User: A tyrosine stands out from a helix of my target, a response regulator from Pedobacter, and a nanobody sits over it. How do changes to the nanobody affect the interface?

Target: MRKEIFLIDDDEYSLFINREIIAEHTDLPIKCFNSGIRGLEYLQSEQSVEQVLLFLDLNMPQMNGWEVLEAISSLDTKTGIQVYILSSSVDIKDQLRAQDHNLVKEYILKPLESEVAKNILT

Starting nanobody: QVQLVESGGGSVQAGGSLRLSCAASGVISSISIMGWFRQAPGKQREFVAAINWSRGTTYYADSVKGRFTITRDNAKNTMYLQMDSLKPEDTAVYYCNAFARDARGIGNSYWGQGTQVTVSS

Here is the predicted structure of the unmutated complex.
């Protein structure tokens, strides 16, 4: 089974930090996308990945994290996608919306803690 | 607590070079990632480059790839930014950032005071 980790966040420093934290706890391939559009284009074109763990930021220009989730829900793909929202937003409406979404496994407040990454990846 | 001091800023003609330094002090064993940011007048602060302190892996913003090089000297607890082929649009205050984690992995971000870089056409 080919399993990969995707990070989507327009904040390049957050992408790098979170990638490095995740890499401490796994040897799985990690792919980083600095926009929702780029992440979606890759998911639509990639045929060999069977499972994706997606760490997804909410507040992004052009295509926000909720729009990415809606697009993922509509993908015609055999890839199993599990979403971990990784966001600075403390808005209770965001947290409740995430709780109600079928693809979302967890709402994680930034910064990603090493113990949280360990628990997800092991 | 981590304290950061930038140095090496100045004025240079387009096409020139500058080398910035960021010296870290305090609880430096907790530093996991360091980075450079910049802010031009009237603009938001933007990411420039980052380095993983222990592993040495690097990441660059597209606007500086191939022109800027981030390095570290762990013995001196100092990060460097070599800036070559400078352009007027590189004019900004450059800030050093350290992302440090405690024993539980809880992270905090620390900023330096900034150093001015001015590139004349």
């Amino acid at each position: 089974m080919r399993k990969e980790i995707f990070l989507i966040d327009d904040d390049e420093y957050s992408l790098f930090i979170n990638r490095e934290i995740i890499a401490e706890h796994t040897d799985l391939p990690i792919k980083c996308f600095n926009s929702g559009i780029r992440g979606l284009e890759y998911l639509q074109s990639e045929q060999s990945v069977e499972q994706v763990l997606l760490f997804l930021d909410l507040n992004m220009p052009q295509m926000n994290g909720w729009e990415v989730l809606e697009a993922i829900s509509s993908l015609d793909t055999k890839t199993g996608i599990q979403v971990y929202i990784l966001s600075s937003s403390v808005d209770i409406k965001d947290q409740l919306r995430a709780q109600d979404h079928n693809l979302v496994k967890e709402y994680i407040l930034k910064p990603l803690e090493s113990e949280v990454a360990k628990n997800i990846l092991t | 607590q981590v304290q950061l001091v930038e140095s090496g800023g100045g004025s240079v003609q387009a096409g020139g070079s500058l080398r910035l330094s960021c010296a870290a002090s305090g609880v430096i064993s907790s530093i996991s990632i360091m980075g450079w940011f910049r802010q031009a007048p009237g603009k938001q602060r933007e990411f420039v480059a980052a380095i993983n302190w222990s592993r040495g892996t690097t990441y660059y913003a597209d606007s500086v790839k191939g022109r800027f090089t981030i390095t570290r000297d762990n013995a001196k607890n100092t990060m460097y930014l070599q800036m070559d082929s400078l352009k007027p649009e590189d004019t900004a205050v450059y800030y050093c950032n350290a992302f440090a984690r405690d024993a539980r992995g809880i992270g905090n971000s620390y900023w330096g005071q900034g150093t001015q870089v001015t590139v004349s056409s």

Model: Every structure and outcome here is computed, and none is measured. Each design is compared with the working design, the best so far. Numbering is sequential along each chain, not an antibody scheme.

User: In the nanobody's CDR3, G107 grazes target P111. What does G107R do?

Model: Predicted binding is much weaker, with no reliable pose. Arginine may not fit where glycine does, so the start remains the working design.

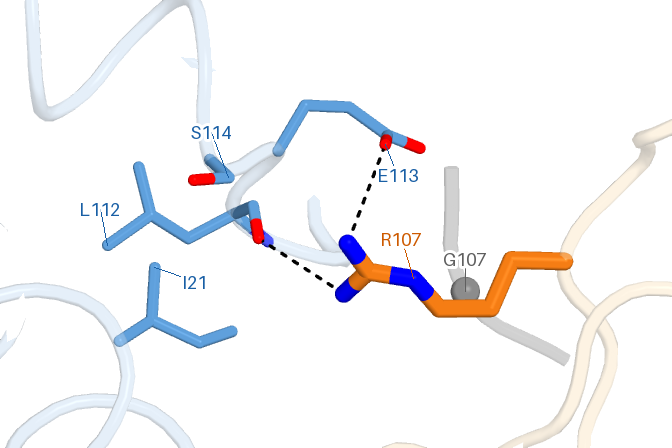
G107R near target I21, L112, E113 and S114, with the old side chain gray, the new one orange and target residues blue. Throughout, dashed lines are the polar contacts of just the one model drawn; the text follows the consensus of the predictions, so the two can differ.

User: And T57S with I106L? T57 in CDR2 brushes target F16 and E20, and I106 in CDR3 brushes E113.

Model: The pair is computed to be favorable and is carried forward. S57 hydrogen-bonds to E20, while L106 still only skims E113. The bond may help, but neither change is tested alone.

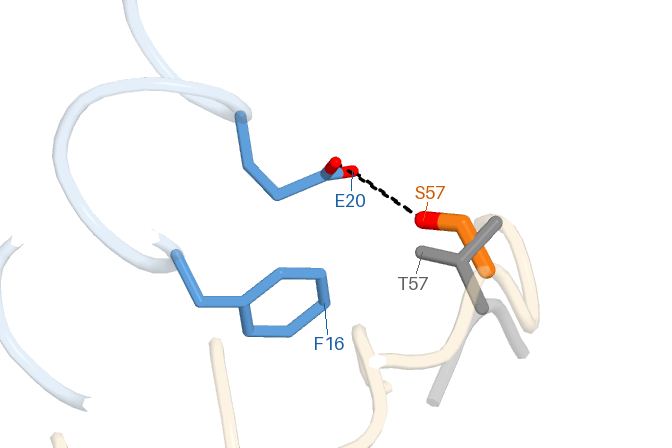
T57S beside target F16 and E20.

User: What about I33R with R101K? I33 in CDR1 rests against target Y13, F16, I17 and E20, and R101 in CDR3 forms a salt bridge with E24.

Model: The modelled interaction gets far weaker, and placement becomes uncertain. Burying a charge in that largely hydrophobic patch is a plausible cause, though the shorter lysine could contribute.

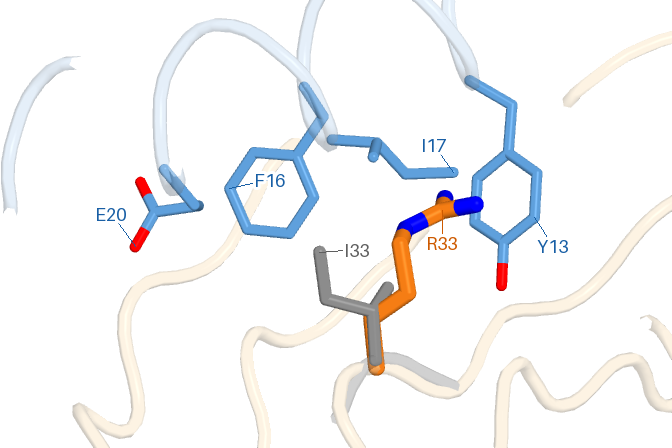
I33R laid onto the earlier pose, with target Y13, F16, I17 and E20.

User: T58 in CDR2 lightly touches target F16. How does T58N fare?

Model: The predicted effect is neutral, so T58 stays. N58 grazes F16 and R19, and binder D62 comes near the like-charged target E12. This side chain seems peripheral.

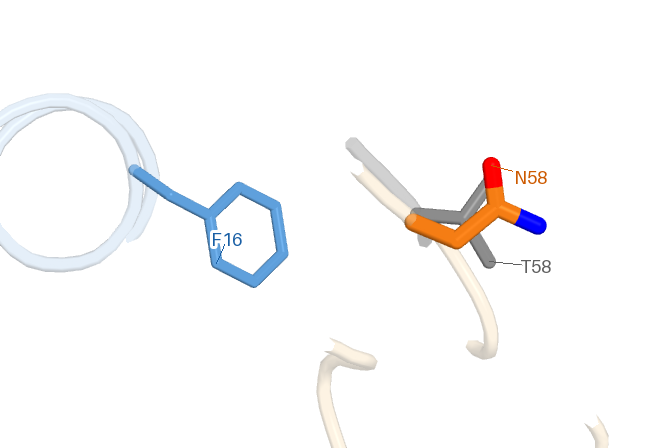
T58N beside target F16.

User: Suppose M34A comes with Y59K. M34 in CDR1 hardly meets target Y13, while Y59 in CDR2 lies against E12 and F16.

Model: That is computed to be strongly unfavorable, with no dependable pose. Lysine gives up aromatic packing, and alanine may hollow out the nanobody's core. Either could be responsible.

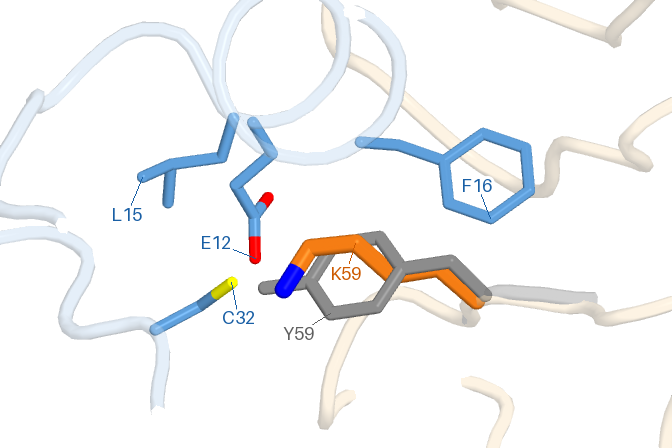
Y59K laid onto the earlier pose, with target E12, L15, F16 and C32.

User: G35 in CDR1 just reaches target Y13. What happens with G35Y?

Model: Predicted binding is much weaker, and the complex has no trustworthy arrangement. The added ring probably takes space that Y13 needs.

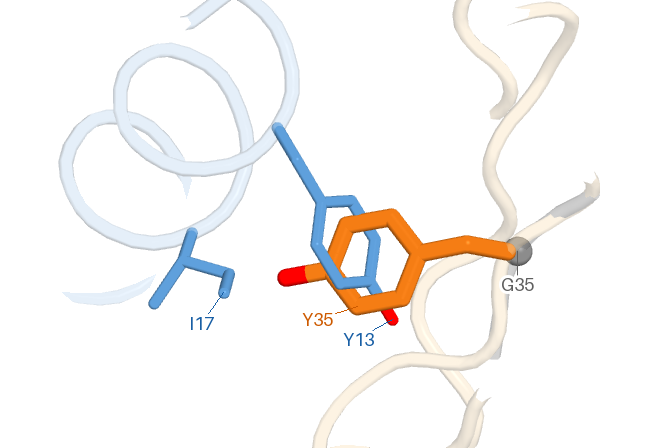
G35Y laid onto the earlier pose, with target Y13 and I17.

User: How about S57T with F99P? S57 hydrogen-bonds to target E20, and F99 in CDR3 leans on I17.

Model: The modelled interaction gets stronger, making this the working design. The restored T57 keeps the bond and packs against F16 and E20, while P99 meets Y13 and I17. Binder R101 trades its E24 salt bridge for hydrogen bonds to the target backbone at L109 and P111. Proline may reshape CDR3, but its share of the gain is unclear.

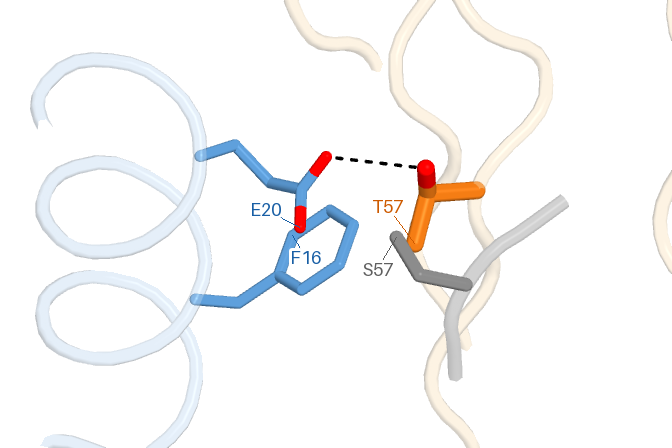
S57T beside target F16 and E20.

User: S32 in CDR1 has no lasting contact with the target. What does S32F do?

Model: The predicted effect is positive, and F32 is kept. Its ring settles against target E20 and I21, probably extending the hydrophobic interface. The pose also shifts: binder T58 bonds through its backbone to target R19, and binder D62 bonds to N34 while nearing E12. Binder T57 loses its packing, and Y59 its hydrogen bond to E12.

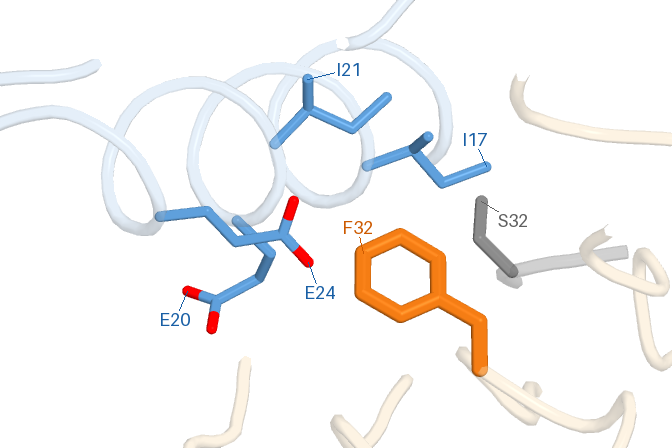
S32F with target I17, E20, I21 and E24.

User: What of A50M with N52R in CDR2? A50 sits against target Y13 and F16, and N52 packs against and hydrogen-bonds to E20.

Model: Together they are computed to be highly unfavorable, leaving no convincing pose. Arginine might suit E20 by charge, but both replacements are larger and may crowd the helix.

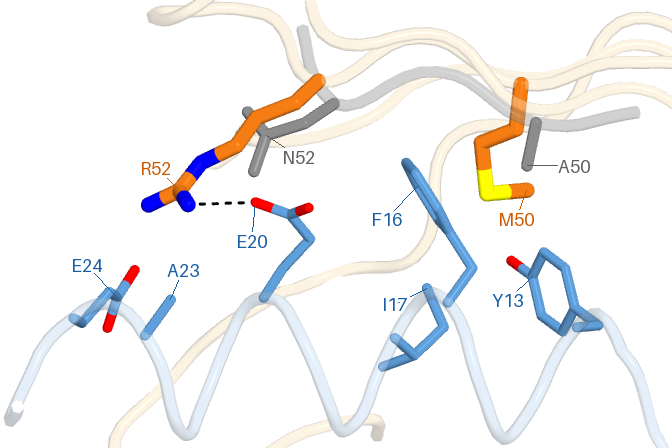
N52R and A50M with target Y13, F16, I17, E20, A23 and E24.

User: G35 still only grazes target Y13. How does G35Y do in this working design?

Model: Predicted binding is weaker. Y35 packs against Y13 and F16 and bonds to Y13's backbone, but binder I33, F47 and A50 all lose their packing with Y13. The ring appears to displace better contacts than it supplies.

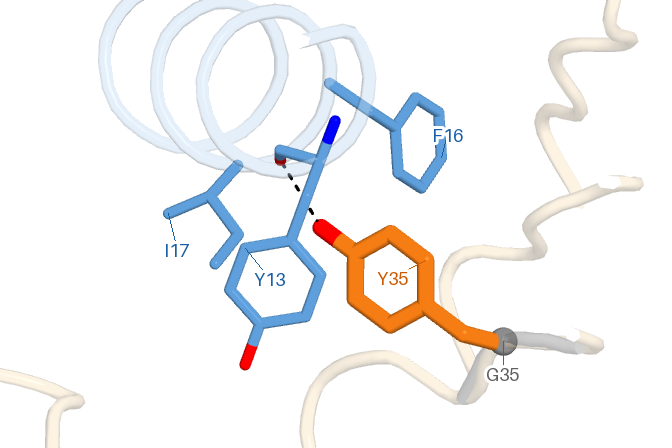
G35Y with target Y13, F16 and I17.

User: And T57R with Y59F? T57 hydrogen-bonds to target E20, and Y59 covers E12 and F16.

Model: The predicted effect is negative. F59 preserves the packing, and R57 meets F16 and forms a salt bridge with E20, but sits near the positive target R19. Binder R55 loses its own E20 bridge, and the bonds from binder T58 and D62 to R19 and N34 disappear. The arginines may compete, though the missing hydroxyl could also matter.

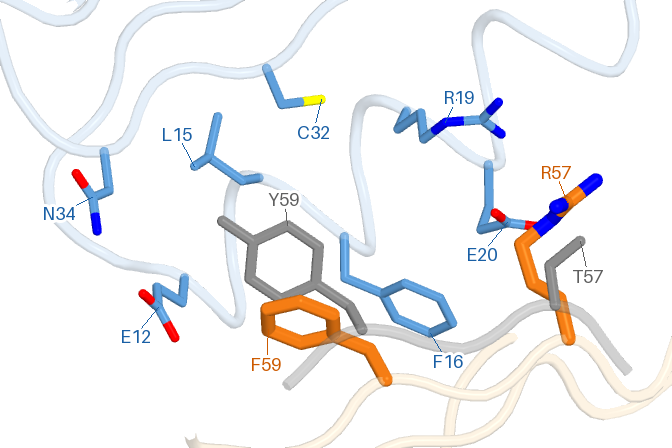
Y59F and T57R with target E12, L15, F16, R19, E20, C32 and N34.

User: P99 now rests on target Y13. What about P99Q?

Model: The modelled interaction gets stronger, so Q99 joins the working design. It packs against I17, and binder L106 gains contact with target P111. Glutamine may let CDR3 settle more closely.

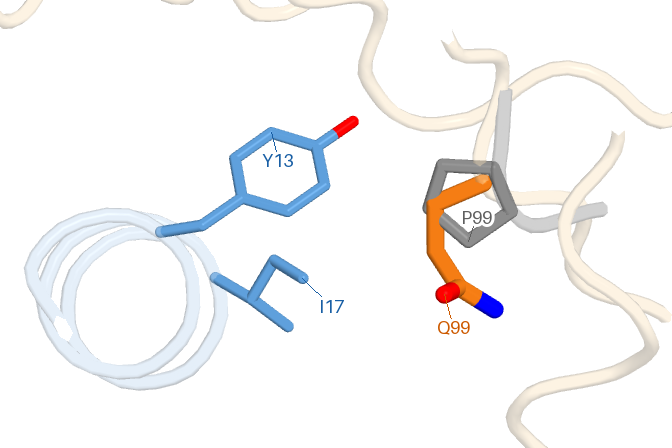
P99Q beside target Y13 and I17.

User: What if R55A accompanies N97T? R55 in CDR2 forms a salt bridge with target E20, and N97 in CDR3 packs against and hydrogen-bonds to Y13.

Model: The combination is computed to be unfavorable. A55 has no stable contact, and T97 touches Y13 without the bond. Binder T57 regains packing, but T58 lets go of target R19, and L106 of P111. The lost polar links probably matter, though their costs cannot be separated.

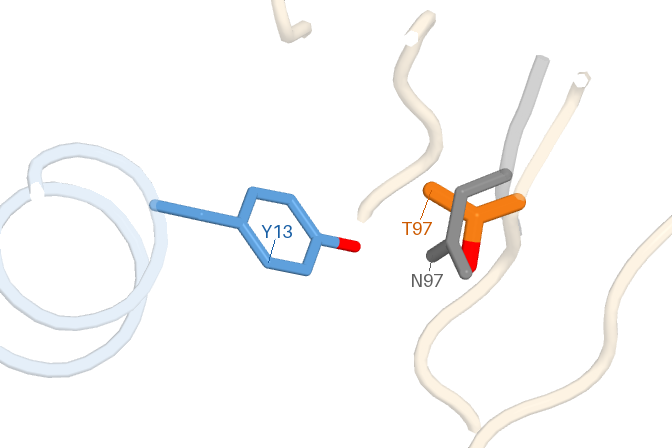
N97T beside target Y13.

User: How does G35L with L106V fare? G35 skims target Y13, while L106 nestles against I17, I21 and P111 and bonds through its backbone to E113.

Model: Predicted binding is far weaker, and no pose is reliable. Leucine may crowd Y13, as tyrosine seems to, and valine may be too short for its hydrophobic patch.

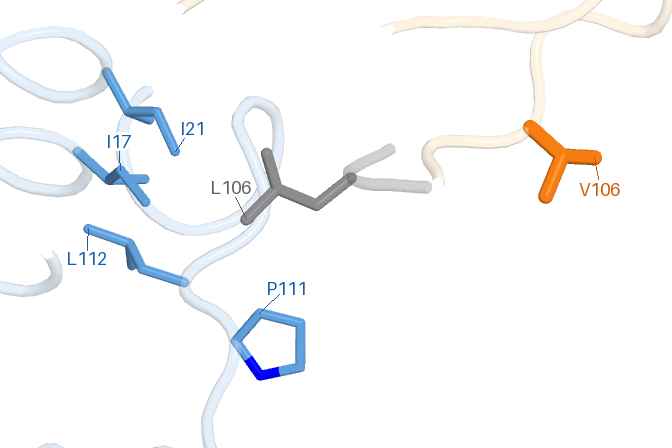
L106V laid onto the earlier pose, with target I17, I21, P111 and L112.

User: I33 still contacts target Y13, F16, I17 and E20. What does I33Y do?

Model: The predicted effect is strongly negative, with the binder's position unresolved. Together with the earlier arginine design, this suggests a snug space suited to a compact hydrophobic side chain.

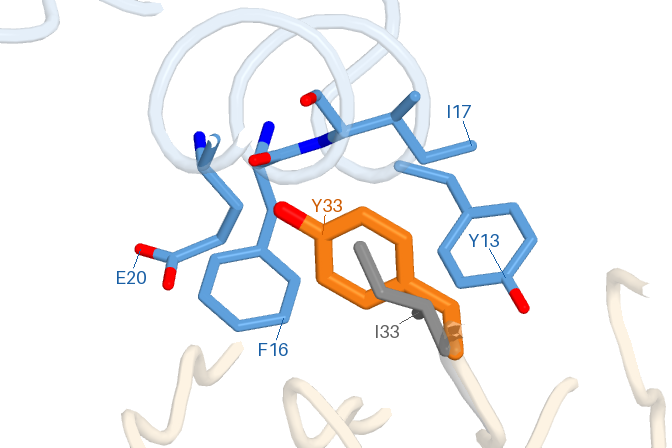
I33Y laid onto the earlier pose, with target Y13, F16, I17 and E20.

User: And N52D with L106W? N52 hydrogen-bonds to target E20, and L106 lies against I17, I21 and P111.

Model: The modelled interaction gets much weaker. The nanobody takes a different pose, with D52 grazing target E12 and W106 against target K31, F33 and Y42. Aspartate may repel E20, and tryptophan may overfill the original patch.

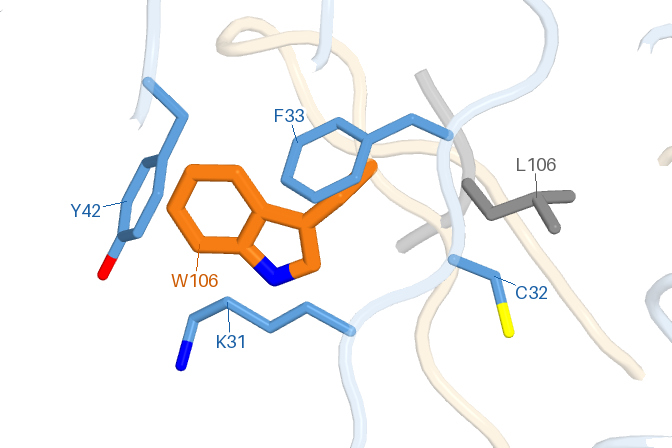
L106W with the old binder laid onto the new pose, near target K31, C32, F33 and Y42.

User: Which design is best overall, and what does this target want?

Model: The best is the one that introduces Q99. It differs from the start by S32F, F99Q and I106L, and has much stronger predicted binding and a confidently modelled interface.

Final nanobody: QVQLVESGGGSVQAGGSLRLSCAASGVISSIFIMGWFRQAPGKQREFVAAINWSRGTTYYADSVKGRFTITRDNAKNTMYLQMDSLKPEDTAVYYCNAQARDARGLGNSYWGQGTQVTVSS

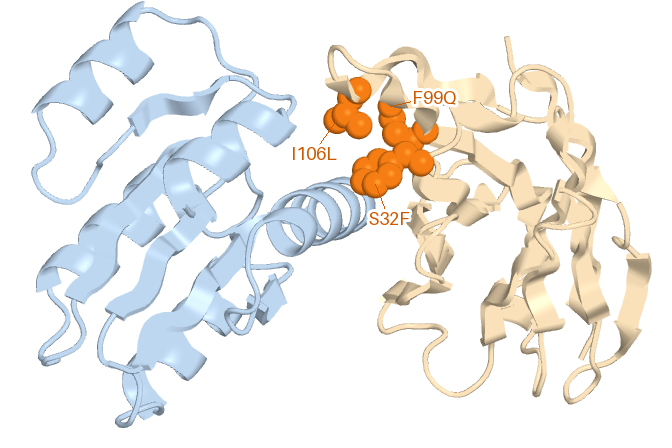
The final complex, with the target pale blue, the binder pale orange and side chains that differ from the start as orange spheres.

The predictions favor a close fit around target Y13, F16 and I17. The binder supplies compact I33 and A50, aromatic F37, F47 and Y59, a hydrogen bond from N97, and glycine at 35 to leave room. Binder F32 and L106 extend the hydrophobic cover to target I21 and P111, with Q99 against I17.

Around that core, they favor binder N52, R55 and T57 as polar partners for target E20, with salt bridges from binder R101 to E24 and binder D62 to R38. They disfavor bulk at binder positions 33 and 35 and arginine at 107. Less certainly, since these changes come in pairs, they argue against enlarging 50 and 52, resizing L106, or placing an acid or another arginine beside target E20.